# Mutations in a minibinder against a Chloroflexota acyltransferase-domain protein

The binder covers a largely helical surface, rich in leucine and aromatic residues and adjoined by loops that offer backbone groups and arginines. This surface belongs to a phospholipid/glycerol acyltransferase domain-containing protein from Chloroflexota. Every structure and binding outcome here comes from a computed prediction of the interface, and none from measurement.

Target sequence: MDERKVRAYSSYSRDALIPPAAGEGVAWLGRAPWAKASPSYRLLRFSLKSVGWIFGLRVRGRGLDRLARSGPRILVGAPHRRYYEAFALGIAMPAEPRVWWLGLGPFIVGRGRVRAGMLRRLGGLLPVWRGSSGIETHLAAATAVFAAGAHYAVMPEGGTSGPADRFAEFRPGAAVISIRTGVPIVPVVFRFRNRRFGLPHIEIIGLADTWVVQPGDTPPTPGSREELTLAAEWSHALSERMETVWREGVGSAA

Starting binder, 64 residues: MSRRDFYRLLVFFGFIDEDDIDAPIDLDDPEQNPNTPQGRRVRAFERALARILYFFFGRPRFRR

Here is the predicted structure of the unmutated complex.
């Protein structure tokens, strides 16, 4: 316990000195995550949609409308090559239940109390710290999100620097969360059609629910080698299936 | 607002990794090339997006 707190403080204090309770996901938020779309969130969503439309960003969602009533899901998005994929997903998803993201890296440093309060009130973002038990921190945050009836989203490639012509290796974290919680994964494929004078046309394809461990089957022991092996193999198989959809999509690729 | 400051904002939201802030510009990608109509439109979009995000979340202070 104390060693984990010391490591969290050490990792965090290299960039900024913030108490671990204030810096841990749900603790930083100061309340449980939520699923309701506040008026402020609806205004933000409308503003992003409007600006995107003005600048030629066209977003078409397929297979996402059911997520308004499906119950909590893990949204696994790929490929991740453009920063506005997350905005596009937020626009294409139903406004409610909310989609929550985990923020990685040391980006909370230097925010004023007022601005931090605005971010907390708007919701949709839970910070995580390097050097903590990464999967346990992600699992705790995701569990709180699911308990609220909301969706958890991740881009398993880990960054936008992957190759243009194939998917990068998927990290197994989303699969581990699915194993531990029983929450199914919805694969979300981003297909782009470049346009001469604007931002690309984006088709966002939500695939059917899939489980790492089928309901009724016994999952591997938490933290075991078997759990990680299953998660890694399953994540690899998922990336191949999603890459096939990405290549063969609806045939509208430019 | 510089493209770098906008990317720092995106790191703040967890949309990109910190290593992506200084990734080399690919001039063969029209979205990244400032001398194309697409590149100019992308930067205008980024400025508009940043104004929306600043309105809702405040302007973060970035060390220069």
């Amino acid at each position: 316990m104390d060693e984990r707190k010391v490591r969290a403080y050490s990792s965090y204090s290299r960039d900024a000195l913030i108490p671990p309770a204030a810096g841990e996901g749900v603790a930083w938020l100061g309340r449980a995550p939520w699923a309701k779309a506040s008026p402020s969130y609806r205004l933000l969503r409308f503003s992003l949609k409007s600006v995107g439309w003005i600048f030629g960003l066209r977003v078409r969602g397929r297979g996402l409308d059911r997520l308004a009533r499906s119950g909590p899901r893990i949204l696994v998005g790929a490929p991740h090559r453009r920063y506005y994929e997350a905005f596009a997903l937020g626009i294409a998803m139903p406004a409610e239940p909310r989609v929550w993201w985990l923020g990685l890296g040391p980006f909370i440093v230097g925010r004023g109390r007022v601005r931090a309060g605005m971010l907390r009130r708007l919701g949709g973002l839970l910070p995580v710290w390097r050097g903590s038990s990464g999967i346990e921190t992600h699992l705790a945050a995701a569990t709180a999100v699911f308990a609220a009836g909301a969706h958890y989203a991740v881009m398993p490639e880990g960054g936008t620097s992957g190759p243009a012509d194939r998917f990068a290796e998927f990290r197994p974290g989303a699969a581990v969360i699915s194993i531990r919680t029983g929450v199914p994964i919805v694969p979300v494929v981003f297909r782009f059609r470049n346009r001469r004078f604007g931002l690309p046309h984006i088709e966002i394809i939500g695939l059917a629910d899939t489980w790492v461990v089928q309901p009724g089957d016994t999952p591997p022991t938490p933290g075991s080698r078997e759990e990680l092996t299953l998660a890694a193999e399953w994540s690899h198989a998922l990336s191949e299936r999603m890459e096939t959809v990405w290549r063969e999509g609806v045939g509208s690729a430019a | 607002m510089s493209r770098r400051d906008f990317y720092r904002l995106l790191v703040f939201f967890g949309f990109i990794d910190e290593d992506d802030i200084d990734a080399p510009i690919d001039l063969d990608d029209p979205e990244q090339n400032p001398n194309t109509p697409q590149g100019r439109r992308v930067r205008a979009f980024e400025r508009a997006l940043a104004r929306i995000l600043y309105f809702f979340f405040g302007r973060p202070r970035f060390r220069r």

Each step applies two script-chosen binder mutations to the baseline, the best design so far.

1. With p.Ala44Asn + p.Leu49Gln, predicted affinity decreases, and the starting design remains the baseline. In the binder's second helix, Ala44 rests on target Phe55 and Leu49 on target Phe87. The variant cannot be placed reliably. Polar amides plausibly suit these aromatic neighbours poorly, though neither mutation is tested alone.

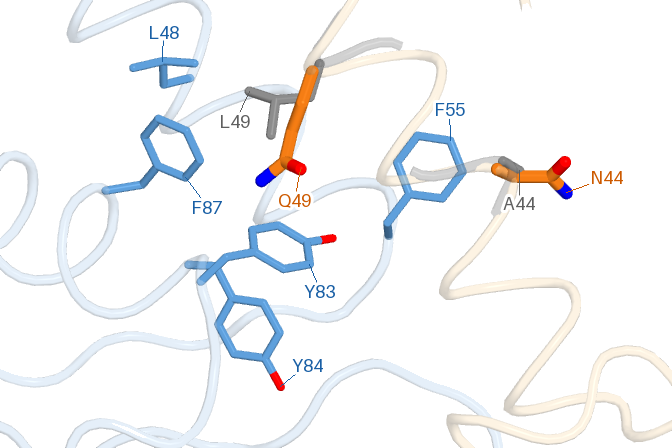
Mutations p.Ala44Asn + p.Leu49Gln are overlaid on the baseline pose near target Phe55 and Phe87, with old side chains gray, new ones orange and target residues blue. Only one of the repeated predictions is pictured each time, with dashes for its possible hydrogen bonds; the discussion ignores those that don't recur across predictions.

2. The pair p.Asp20Ser + p.Phe56Leu is predicted to impair binding and is dropped. Binder loop residue Asp20 hydrogen-bonds to target Thr160 and Ser161, while Phe56, in the second helix, lies against target Leu43 and Leu44. Smaller side chains may weaken either site, but the variant's position is too uncertain to tell.

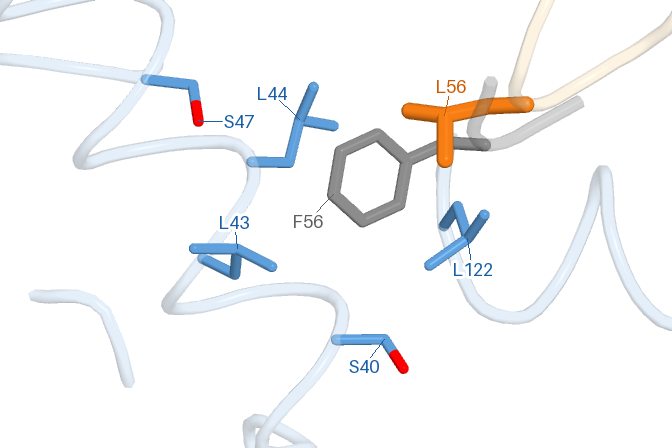
The site of p.Phe56Leu is shown with target Leu43 and Leu44.

3. Computed binding goes down with p.Phe45Trp + p.Leu49Ile, so the baseline stands. In the binder's second helix, Phe45 sits among target Val51, Phe55 and Leu199, one turn from binder Leu49. No dependable pose emerges. Since both replacements are hydrophobic, size or branching probably matters here too.

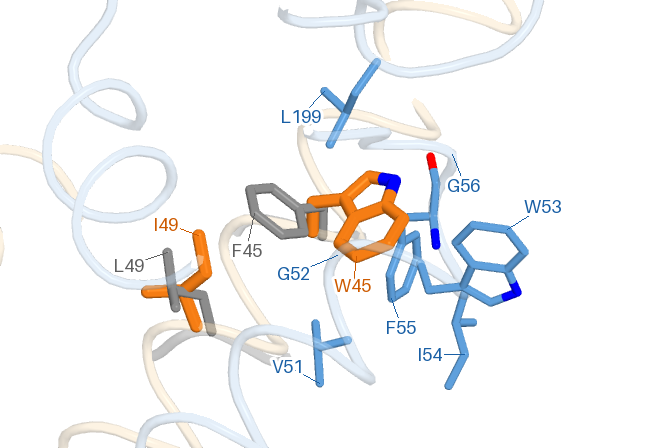
Mutations p.Phe45Trp + p.Leu49Ile are superimposed on the baseline pose beside target Val51, Phe55 and Leu199.

4. With p.Phe15Ala + p.Ala23Arg, predicted affinity increases, and the variant becomes the baseline. Binder loop position 15 keeps its backbone hydrogen bond to target His80 and its contact with Phe87, losing Ala86. Where binder Ala23 has no stable partner, Arg23 reaches target Thr160 and hydrogen-bonds to it. Binder Phe45 also gains target Tyr83, and binder Leu53 gains Phe87. The benefit could reflect the new bonds, closer seating without the ring, or both.

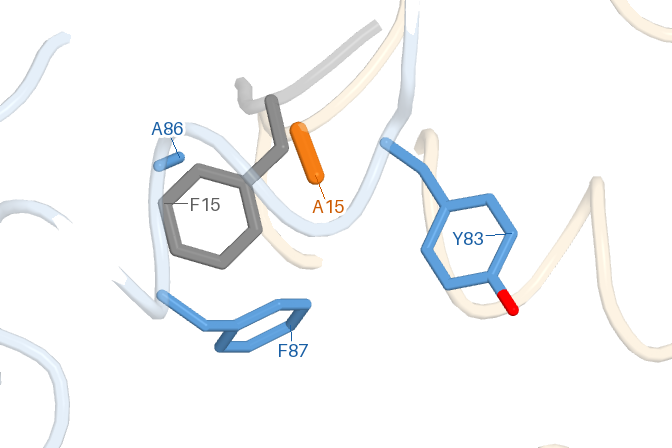
Target Tyr83, Ala86 and Phe87 are drawn around p.Phe15Ala.

5. The combination p.Phe12Ile + p.Ile52Leu is predicted to improve binding and is carried forward. In the binder's first helix, Ile12 retains target Phe107 but gives up Arg111 and Leu119. In the second, Leu52 keeps target Ser47 and trades Val51 for Leu48. Binder Phe13 now meets target Leu125, and the binder loop reaches target Gly158 and Gly159, suggesting that the reshaped side chains let neighbouring segments settle differently.

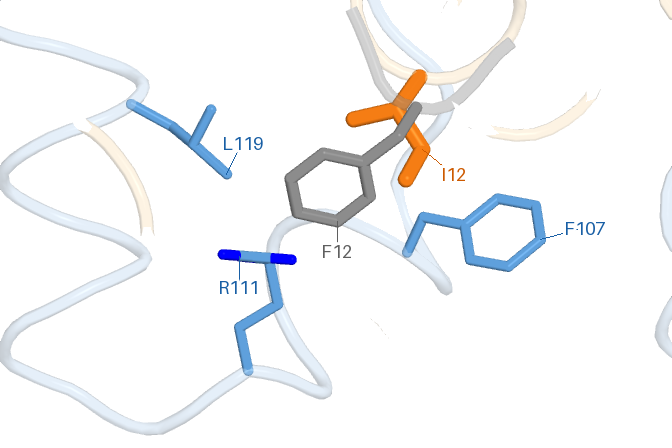
Mutation p.Phe12Ile appears with target Phe107, Arg111 and Leu119.

6. Predicted affinity decreases with p.Arg61Asp + p.Phe62Leu, and neither is kept. Both lie in the binder's tail, without lasting target contacts in the baseline. Asp61 only grazes target Arg115, and Leu62 finds no partner. Binder Arg64 comes near target Arg111, so repulsion may contribute, but the mutated residues' own contacts explain little.

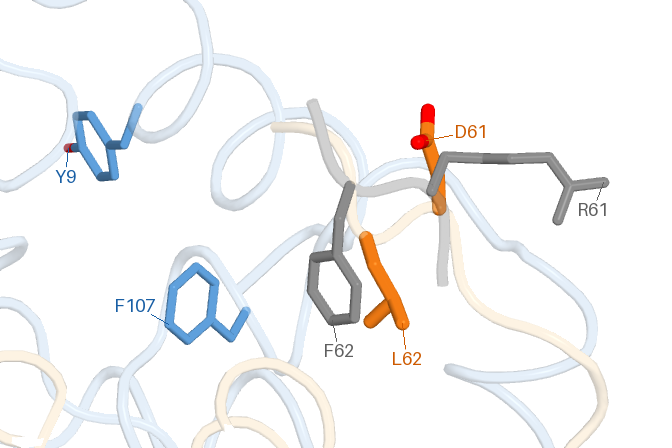
Mutations p.Arg61Asp + p.Phe62Leu are shown with target Tyr9 and Phe107.

7. For p.Arg23Lys + p.Phe56Ala, computed binding goes down, leaving the baseline unchanged. Binder Lys23 retains only the bond to the backbone of target Thr160. Binder Phe56 covers target Leu43, Leu44, Ser47 and Leu122, whereas alanine merely brushes Leu44 and Met118. Lost hydrogen bonding and lost hydrophobic cover could each be responsible.

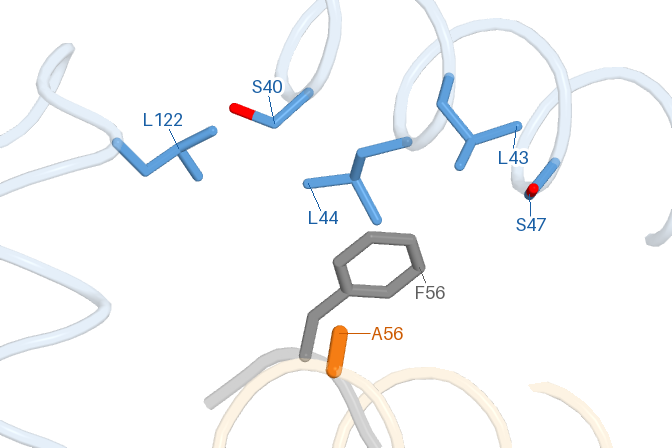
The site of p.Phe56Ala is drawn with target Leu43, Leu44, Ser47 and Leu122.

8. The pair p.Phe56Leu + p.Pro60Lys is predicted to impair binding severely and is discarded. The variant has no trustworthy placement. Leucine may cover less of the target patch around Leu44 than the ring does. Binder Pro60 hardly touches target Arg111, but replacing it could loosen the tail and put a positive charge near that arginine.

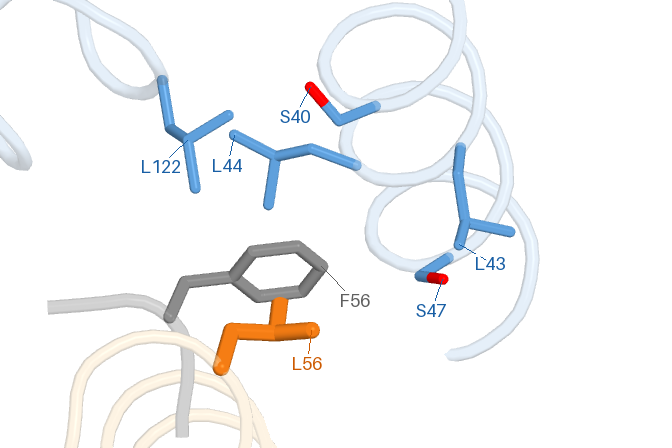
Mutation p.Phe56Leu is viewed against target Leu43, Leu44 and Leu122.

9. With p.Leu10Ile + p.Ala44His, predicted affinity is about the same, and the baseline is retained. In the binder's first helix, Ile10 meets target Tyr83 and Phe87 as leucine does. Binder His44, like alanine, rests on target Phe55. The preserved partners suggest some tolerance at both positions.

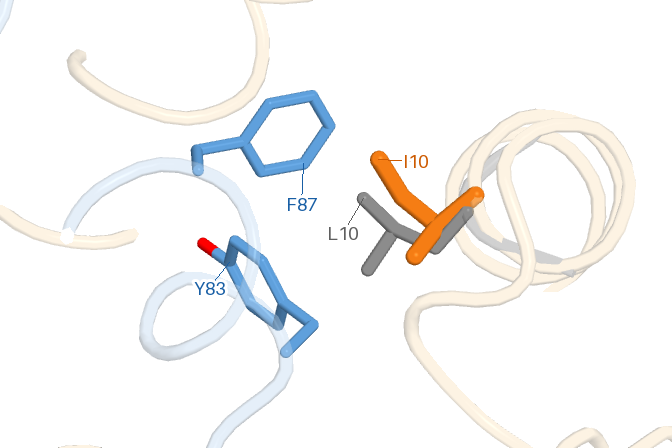
Target Tyr83 and Phe87 are shown beside p.Leu10Ile.

10. Computed binding goes down sharply with p.Phe6Tyr + p.Leu53Asn, and both are dropped. In the baseline, first-helix Phe6 contacts target Tyr83 and second-helix Leu53 contacts target Phe87. Each mutation adds a polar group that may be costly to bury, although the variant's contacts cannot be resolved.

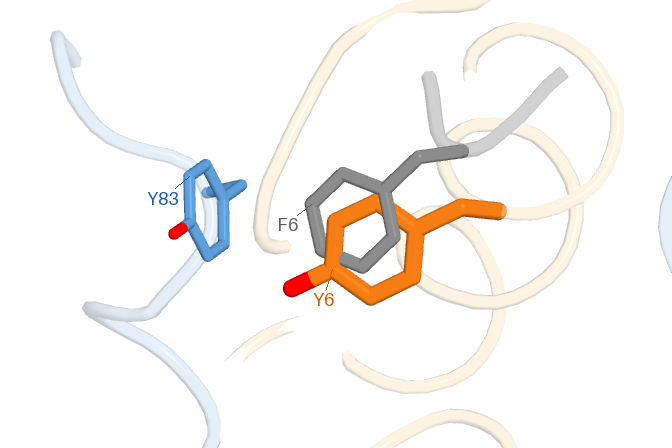
Mutation p.Phe6Tyr is drawn next to target Tyr83.

11. With p.Leu49Lys + p.Phe62Met, predicted affinity decreases greatly, so the baseline holds. Binder Leu49 lightly touches target Leu48, Val51, Tyr83 and Phe87, while binder Phe62 has no regular partner. No reliable complex results. A charge in these nonpolar surroundings is the likelier cause, though an effect of the tail is not excluded.

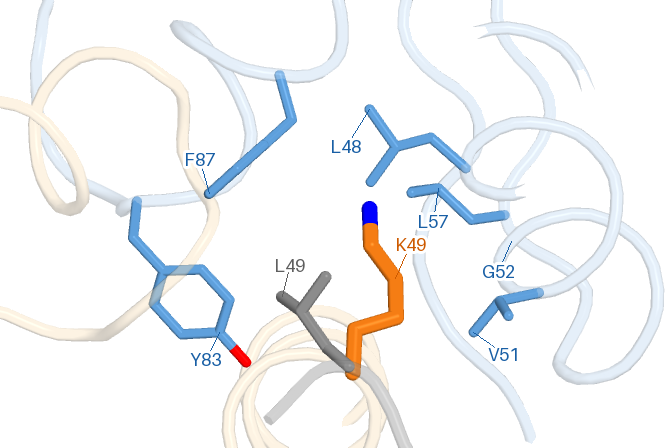
Mutation p.Leu49Lys is overlaid on the baseline pose among target Leu48, Val51, Tyr83 and Phe87.

12. The combination p.Phe45Ala + p.Leu49Thr is predicted to impair binding strongly and is set aside. Binder Phe45 spans target Val51, Phe55, Tyr83, Tyr84 and Leu199. Alanine removes that bridging ring, and threonine puts a smaller, polar side chain one turn away. The pose is uncertain, but together they probably hollow out the hydrophobic centre of the interface.

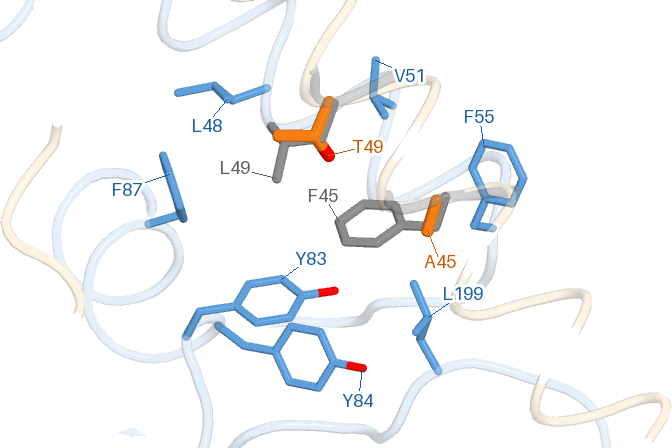
Mutations p.Phe45Ala + p.Leu49Thr are placed on the baseline pose with target Val51, Phe55, Tyr83 and Phe87.

13. Computed binding is essentially unchanged by p.Arg41Leu + p.Phe56Thr, which is not adopted. In the binder's second helix, Arg41 hydrogen-bonds to the backbone of target Ile54 and Phe55; leucine instead lies against Phe55, Phe197 and Gly198. Binder Thr56 only skims the patch that phenylalanine covers. The new packing may offset that loss, or threonine may simply be tolerated.

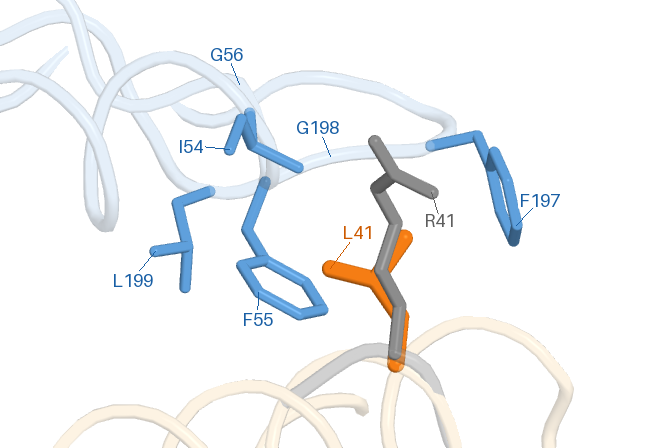
Mutation p.Arg41Leu appears with target Ile54, Phe55, Phe197 and Gly198.

14. For p.Ala15Gly + p.Phe56Asp, predicted affinity decreases steeply, and the baseline stays. The variant lacks a well-defined pose. Glycine may loosen the binder loop that bonds to target His80, while aspartate would present a charge to target Leu43, Leu44 and Leu122.

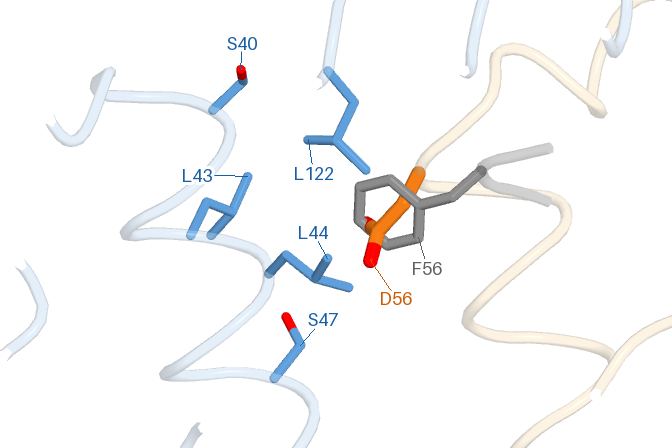
Target Leu43, Leu44, Ser47 and Leu122 are drawn around p.Phe56Asp.

15. Computed binding goes up with p.Asp17Ser + p.Phe57Ile, giving a new baseline. Binder loop residue Asp17 simply touches target Gly158, whereas serine hydrogen-bonds to its backbone. Late in the second helix, Ile57 keeps target Leu119 and adds Arg115, but loses the ring's contacts with Leu44, Met118, Leu122 and Gly123. The binder's first helix also gains contacts with target Phe107 and Phe87. The new bond, the repacking or both may account for the gain.

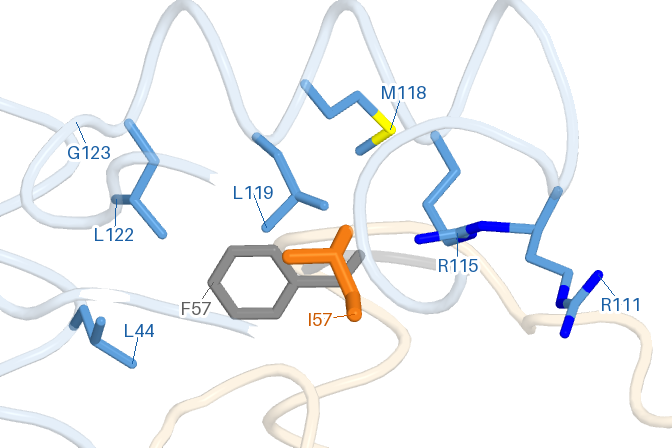
Mutation p.Phe57Ile is shown with target Leu44, Arg115, Leu119 and Leu122.

16. The pair p.Val11Ala + p.Gln38Leu is predicted to improve binding and joins the baseline. In the binder's first helix, Val11 touches target Leu104 and Phe107. Alanine loses Phe107 but forms a backbone-to-backbone hydrogen bond with Leu104, perhaps because the chains can approach more closely. Early in the second helix, Leu38 replaces glutamine's hydrogen bond to target Gly198 with packing. The two contributions cannot be separated.

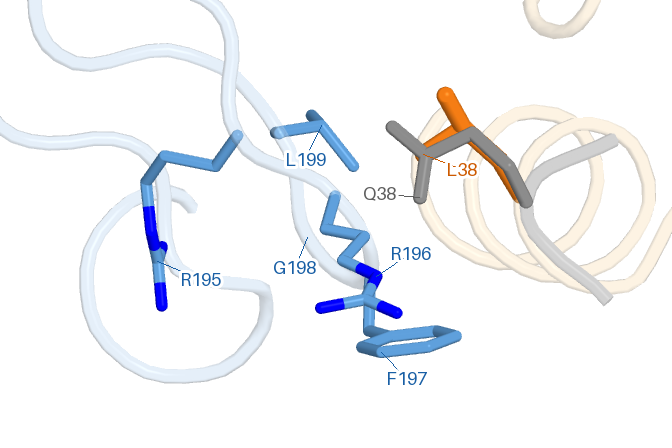
Mutation p.Gln38Leu is drawn beside the target loop from Arg195 to Leu199.

17. With p.Ser17Leu + p.Phe56Leu, computed binding goes down sharply, and the variant is rejected. Binder Ser17 now only brushes target Gly158 and Gly159, and leucine presses against both. Binder Leu56 keeps target Leu44 but loses Leu43, and binder Leu53 parts from target Phe87. Thinner packing along the second helix may be responsible, as may added bulk against the glycine loop.

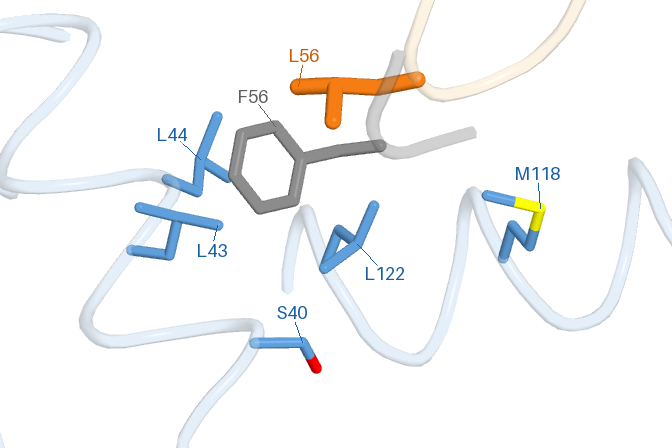
The site of p.Phe56Leu is shown with target Leu43, Leu44, Met118 and Leu122.

The best design overall comes from step 16, with predicted binding far better than at the start. It carries p.Val11Ala + p.Phe12Ile + p.Phe15Ala + p.Asp17Ser + p.Ala23Arg + p.Gln38Leu + p.Ile52Leu + p.Phe57Ile.

Final binder: MSRRDFYRLLAIFGAISEDDIDRPIDLDDPEQNPNTPLGRRVRAFERALARLLYFFIGRPRFRR

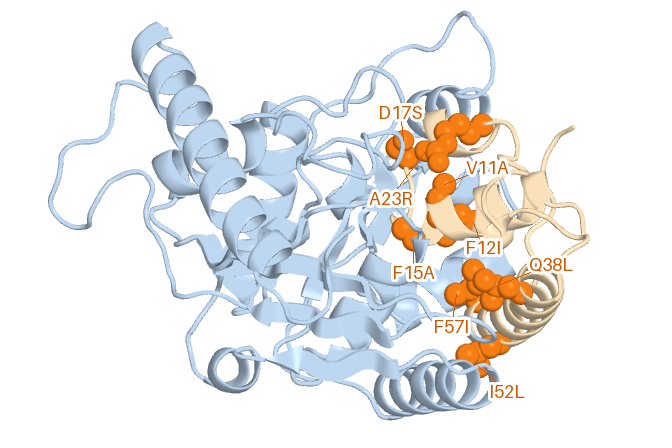
The whole final complex shows the target in pale blue and the binder in pale orange, with side chains that differ from the start as orange spheres.

Because mutations come in pairs, preferences at single positions remain inferences. The predictions favor a hydrophobic second helix: Phe45 bridging target Phe55 and Tyr83, leucines at 49, 52 and 53 near target Leu48 and Phe87, and Phe56 on target Leu43 and Leu44. Binder Phe6 and Leu10 add nonpolar cover over target Tyr83. Larger is not always better, since the favored design has alanine at 11 and 15, where its backbone bonds to target Leu104 and His80, and isoleucine at 12 and 57.

Around this core, the predictions favor polar partners: binder Asp20 and Arg23 for target Thr160, alongside the unvaried salt bridges from binder Glu18 and Glu31 to target Arg130 and Arg82, respectively. They disfavor variants with polar or charged residues at binder positions 49 and 53, a larger or smaller residue at 45, or leucine, alanine or aspartate at 56.